Target, an M67 family peptidase (or one domain of it) from the Terrabacteria group: MLAGGSDSLVIERIHLNDMVAHADAEYPNECCGLLSGSGLVAKRIHRMTNTEASPVLYVMDPREQIRVFDDIDQQGEDLIAIYHSHTHTEAYPSPTDVRLAYYPDSIYLIVSLSDRAAPVARAFRIVDSVISEVPVEVR

Starting design, a 63-residue minibinder: QSKEERKEELKELREEVVEFIEALKEFRRENGGSLREPINEAIRDLYSALNEVQRELQKLRRQ

Modelled complex:
């Protein structure tokens, strides 16, 4: 992905709505999940269980993670993004998010419910603790 | 070592890592107090290992 104009994460409106609904359903705890597809075009969303049940931290269930990664692989897709919600803060990686960004090739998509009437979604790459924003294109 | 043998070895390793994560989470439930931070660190390290194994499996699939 070396072309500058093709660096947007592409998601469908229905997937964005699903992530927001997931975040709202888990509020005031953080939710988490995965987006899979091809290149930077998301095709499927996978809601995951946050095993911490926490408003400030998420940890995916490792059995679910294995099962979903195998499903993504069997469908011939790639992991594109890992999403989670912030319940009180902006849609931007916290210091904890940066420390726990174990997937440098993945996009990190954050849904903020700091204003529950106006959810905000932003996407980032986190590589060697350096945050760079990825534009989100909703189709 | 064949692609299929390497894939099998990585899946076995992945399962072992998940078992360790689950065991540490159980231990944390029983011993949360003063041991919570060191257990959380070990769990984070195991998630890092899980992610490395999963990335290696993805590479093999694409070859």

The site on the target has a helical part (Pro62, Arg63, Gln65, Ile66, Phe69, Asp70, Asp73) bordered by loops (Thr51, Glu52, Leu57, Val59 and Tyr102 to Asp105). At the start, the binder's first helix lies against target Pro62, Arg63, Ile66 and Asp70, while its second runs from target Val59 past the two tyrosines to Phe69 and Asp73. All structures and binding outcomes here come from computation, not experiment. Mutations are always in the binder, and each trial is compared with the running best.

In trial 1, Leu50Gln is expected to enhance affinity. Leucine, on the second helix, rests against target Ile66, whereas glutamine hydrogen-bonds to target Gln65, so a polar side chain may suit this spot. Binder Ser48 also gains a hydrogen bond to target Tyr102. This design becomes the running best.

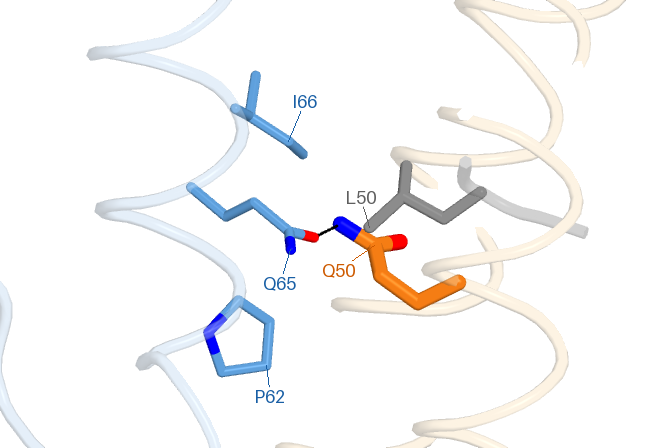
Leu50Gln beside target Pro62, Gln65 and Ile66, with the old side chain gray, the new one orange and target residues blue. Only one of the repeated predictions is pictured each time, with dashes for its possible hydrogen bonds; the discussion ignores those that don't recur across predictions.

Trial 2, Glu22Val/Arg55Leu, is predicted to diminish binding sharply. On the first helix, valine still touches target Arg63 but cannot make glutamate's salt bridge. On the second, position 55 moves from target Tyr103 and Pro104 to Asp105 as the binder repositions. The lost charge pair is a plausible cause, though the mutations are not separated here. Neither is kept.

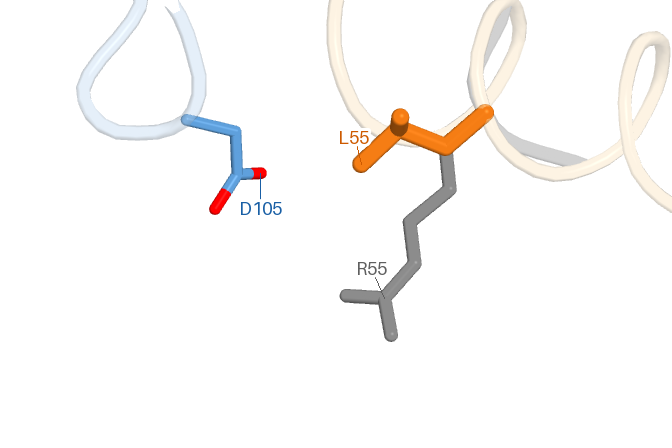
Arg55Leu near target Asp105, with the old binder laid onto the new pose.

With Glu22Met/Gln50Gly in trial 3, the modelled interaction gets much weaker. Methionine likewise touches target Arg63 without pairing with its charge. Glycine gives up the hydrogen bond to target Gln65 and tends to destabilize helices. Either change could be responsible, and both are dropped.

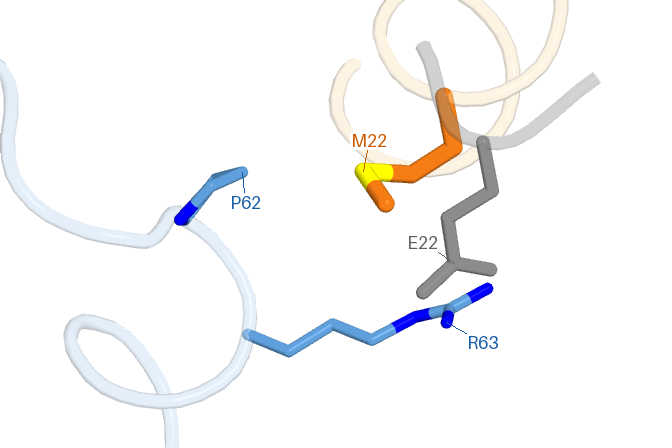
Glu22Met with target Pro62 and Arg63.

Trial 4, Glu15Thr/Asn51Lys, is expected to reduce affinity. Threonine loses a salt bridge to target Arg63 and only grazes Ile66. Lysine stays against target Tyr102 and Tyr103 but lacks asparagine's hydrogen bonds to Gln65 and Tyr103, perhaps because an amide can both donate and accept while lysine only donates. The running best is unchanged.

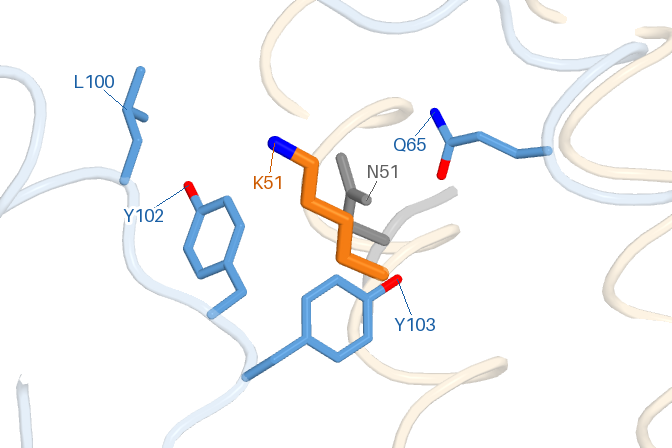
Asn51Lys among target Gln65, Leu100, Tyr102 and Tyr103.

Gln50Thr, in trial 5, is predicted to be very damaging and is set aside. Threonine still hydrogen-bonds to target Gln65, so that bond alone is not enough. The binder settles differently, and its Ser48 and Asn51 each lose an interaction with target Tyr102. A short, branched side chain may reach Gln65 only at the expense of the surrounding fit.

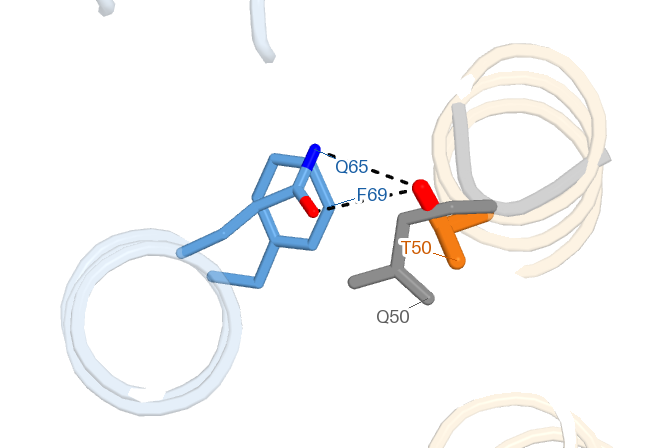
Gln50Thr with target Gln65 and Phe69, the old binder superimposed on the new pose.

Trial 6, Glu15Tyr/Glu19Asp, is predicted to boost binding. Tyr15 trades the salt bridge with target Arg63 for contact with the hydrophobic Ile66. Position 19, one turn along the first helix, goes from brushing Arg63 to forming a salt bridge with it. The pair seems to add nonpolar contact while keeping the arginine partnered, although neither mutation can be credited alone. Both enter the running best.

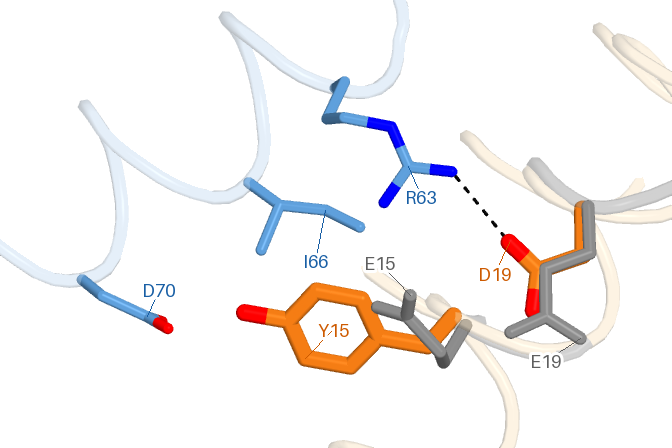
Glu15Tyr/Glu19Asp facing target Arg63, Ile66 and Asp70.

The modelled interaction gets weaker with Lys25Glu/Ser48Asn in trial 7. Position 25, on the first helix, loses its hydrogen bond to target Thr51, and Asn48 makes no lasting contact where serine bonded to target Tyr102. The binder also moves, drawing its Tyr47 off target Val59 and Pro62. Both loop contacts may help hold it in register, and the pair is discarded.

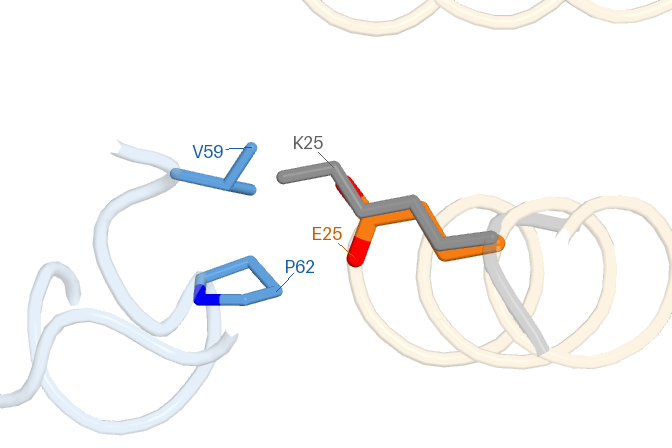
Lys25Glu near target Val59 and Pro62, with the old binder overlaid on the new pose.

In trial 8, Arg55Leu by itself is predicted to be tolerated, with about no change in binding. Leucine lies against target Tyr103 and Pro104 just as arginine does, which suggests that nonpolar bulk matters here more than charge. It also casts more suspicion on Glu22Val in trial 2, though that was a different background. The running best retains Arg55.

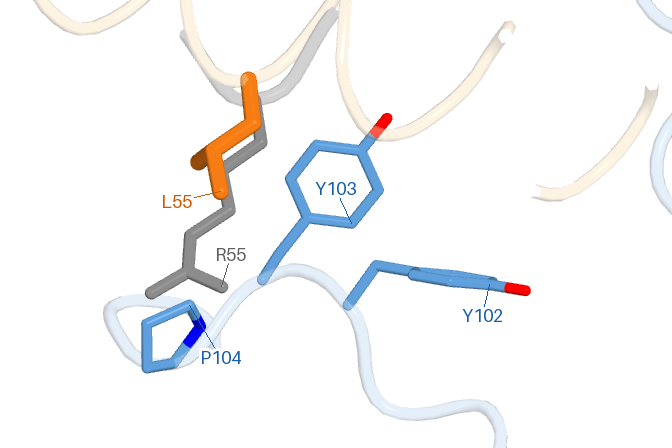
Arg55Leu alongside target Tyr102, Tyr103 and Pro104.

Trial 9, Glu22Arg/Lys25Arg, is expected to reduce affinity greatly. Arg22 puts a positive charge next to target Arg63, turning an attraction into a likely repulsion. Arg25 touches target Val59 and loses lysine's hydrogen bond to Thr51. The charge reversal is the readier explanation, but it is not isolated. Neither mutation is carried forward.

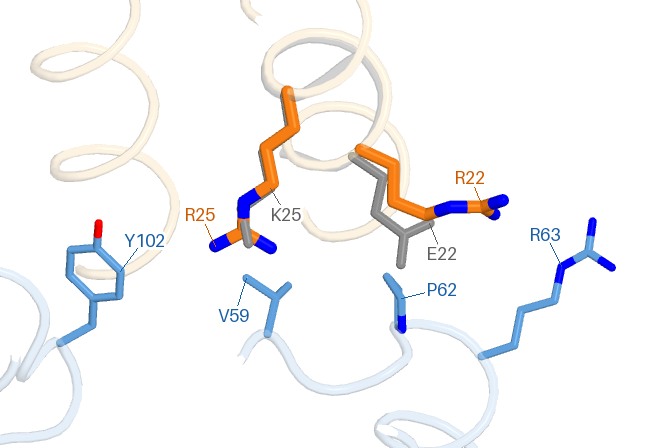
Glu22Arg/Lys25Arg with target Val59, Pro62, Arg63 and Tyr102, the old binder laid over the new pose.

Gln54Ser/Arg62Asn, in trial 10, is predicted to be very harmful. Ser54 still meets target Phe69 and Tyr103, with less side chain to cover their rings. Binder Asn62 cannot keep arginine's salt bridge to target Asp105, and binder Arg61 loses its bridge to Asp70. This end of the second helix may need long side chains, and the running best keeps them.

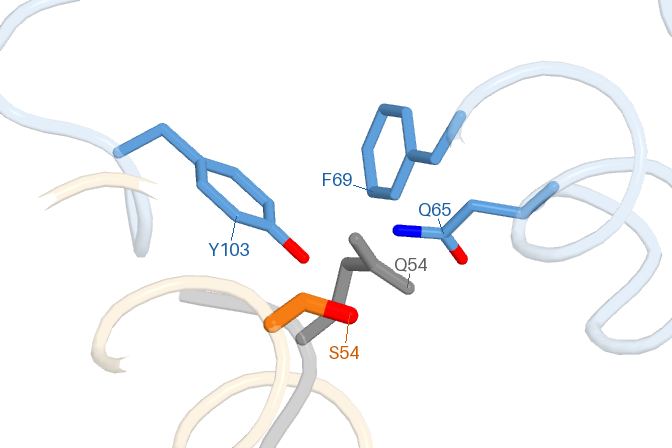
Gln54Ser with target Gln65, Phe69 and Tyr103.

In trial 11, Arg14Lys is predicted to diminish binding severely and is not adopted. Lysine, on the first helix, preserves the charge and the contact with target Ile66, yet the salt bridge to Asp70 disappears. Arginine's longer reach and broad guanidinium group are probably needed to engage that carboxylate. Binder Asn51 also loses its hydrogen bond to target Gln65.

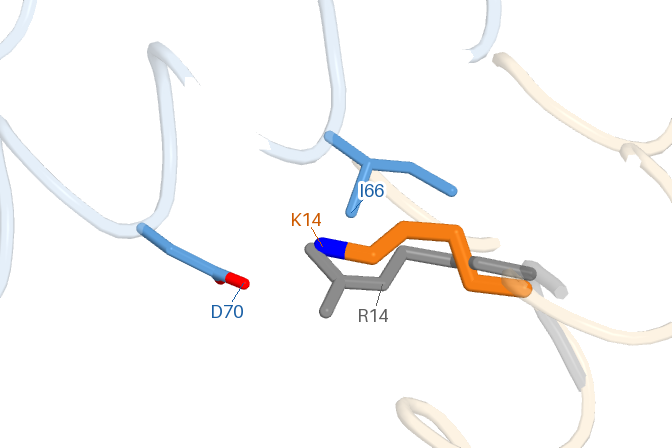
Arg14Lys next to target Ile66 and Asp70.

Arg55Gly makes the modelled interaction far weaker in trial 12. Glycine leaves target Pro104 and scarcely reaches Tyr103, and hydrogen bonds to target Thr51 and Gln65 vanish elsewhere. Since leucine is tolerated here, the likely problem is lost bulk or a more flexible helix. The running best stands.

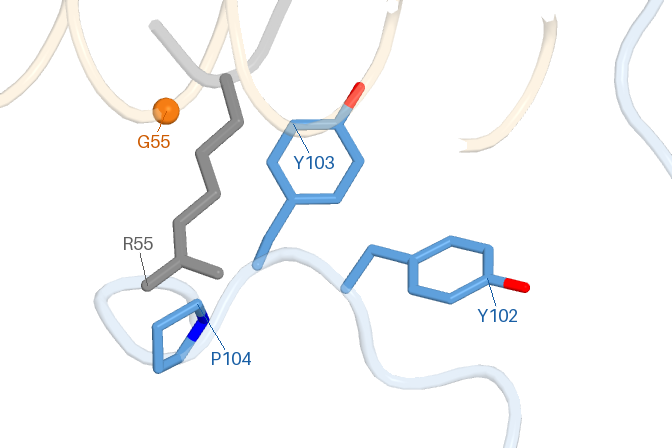
Arg55Gly beside target Tyr102, Tyr103 and Pro104.

Trial 13, Arg44Tyr/Arg55Leu, is predicted to be advantageous. Arg44, on the second helix, has no stable partner, whereas tyrosine lies against target Glu52 and Leu57 and hydrogen-bonds to Glu52. Binder Arg28 and Tyr47 engage that glutamate too, and Leu55 maintains contact with target Tyr103. Because Arg55Leu alone is neutral in the same background, the gain probably comes from Tyr44 extending the interface. Both mutations join the running best.

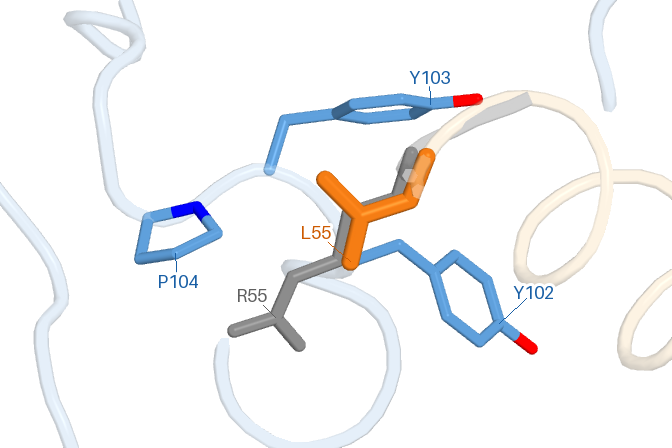
Arg55Leu with target Tyr102, Tyr103 and Pro104.

In trial 14, Arg14Met/Tyr15Phe is expected to reduce affinity markedly. Methionine keeps contact with target Ile66 but loses the Asp70 salt bridge, and binder Lys11 pairing with Asp70 does not make up for the changes. Phe15 touches target Arg63 as well as Ile66, while binder Glu22 loses its bridge to Arg63. The result agrees with Arg14Lys, though phenylalanine may contribute. Both are dropped.

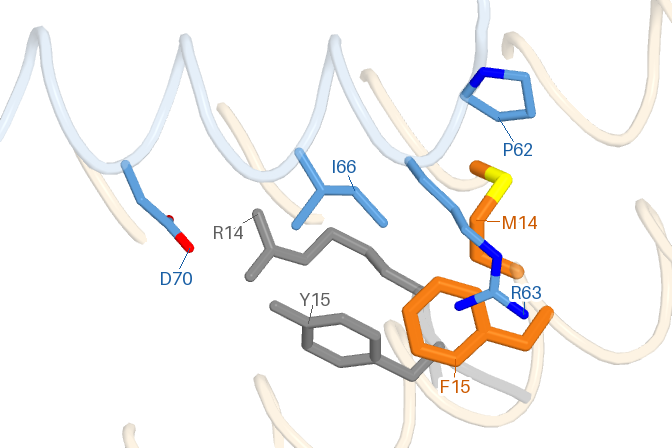
Arg14Met/Tyr15Phe with target Pro62, Arg63, Ile66 and Asp70.

Ser48Asp, in trial 15, is predicted to be harmless, leaving binding essentially level. Aspartate reproduces serine's contact and hydrogen bond with target Tyr102, which the asparagine of trial 7 does not. Keeping that bond may matter more than which small residue supplies it. Ser48 stays in the running best.

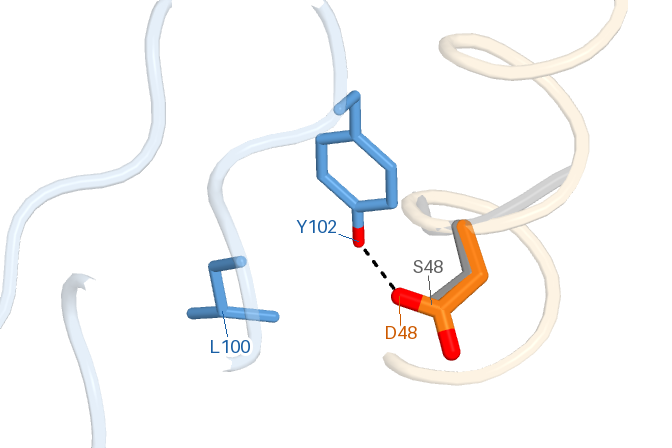
Ser48Asp near target Leu100 and Tyr102.

Trial 16, Pro38Glu/Gln50Leu, is predicted to diminish binding steeply, and neither mutation is kept. Position 38, on the second helix, has no steady partner before or after. Gln50 by now touches target Pro62, Gln65 and Ile66 only lightly, and leucine restores the contact with Ile66, yet interactions with target Thr51 and Glu52 are lost. The direction agrees with trial 1, but the contacts at the mutated positions do not explain it, and replacing proline may alter the helix.

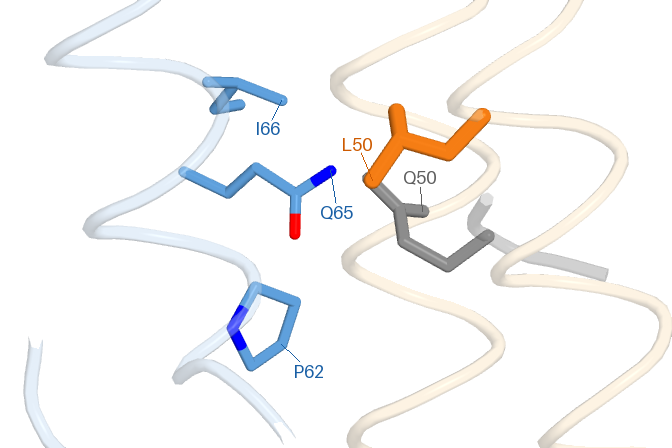
Gln50Leu with target Pro62, Gln65 and Ile66.

The overall best is the design from trial 13, carrying Glu15Tyr/Glu19Asp/Arg44Tyr/Leu50Gln/Arg55Leu. It is predicted to bind far better than the start, with a confidently modelled interface.

Final design: QSKEERKEELKELRYEVVDFIEALKEFRRENGGSLREPINEAIYDLYSAQNEVQLELQKLRRQ

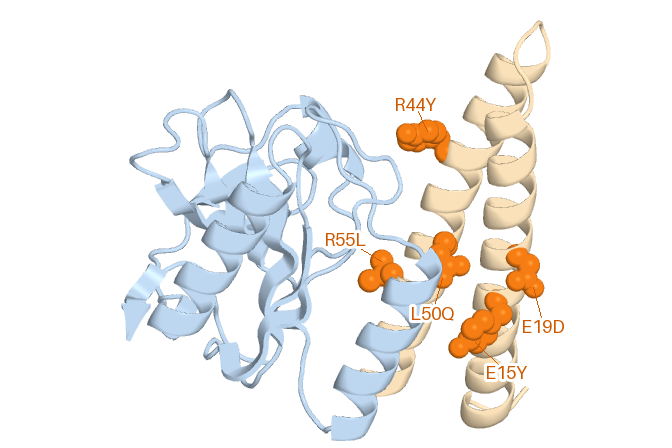
The whole final complex, with the target pale blue, the binder pale orange and side chains that differ from the start as orange spheres.

The predictions favor a binder that covers the target's nonpolar patches and pairs the charges around them. On the first helix, that means arginine at 14 for target Asp70, acidic residues at 19 and 22 for target Arg63, and Val18 and Tyr15 over target Pro62 and Ile66. Binder Lys25 and Arg28 supply polar partners for target Thr51 and Glu52.

On the second helix, the favored designs place tyrosines at 44 and 47 over the target's Thr51 to Val59 loop, serine or aspartate at 48 for target Tyr102, and asparagine at 51 for target Gln65 and Tyr103. Glutamine is the best residue tried at 50, and 55 accepts leucine or arginine against target Tyr103. Binder Gln54 and Gln58 cover target Phe69, while binder Arg61 and Arg62 reach target Asp70, Asp73 and Asp105.

The clearest changes to avoid, each predicted to be very damaging alone, are lysine at 14, threonine at 50 and glycine at 55. Paired mutations also argue, less directly, against a nonpolar or positive residue at 22, lysine at 51, and shortened side chains at 54 and 62.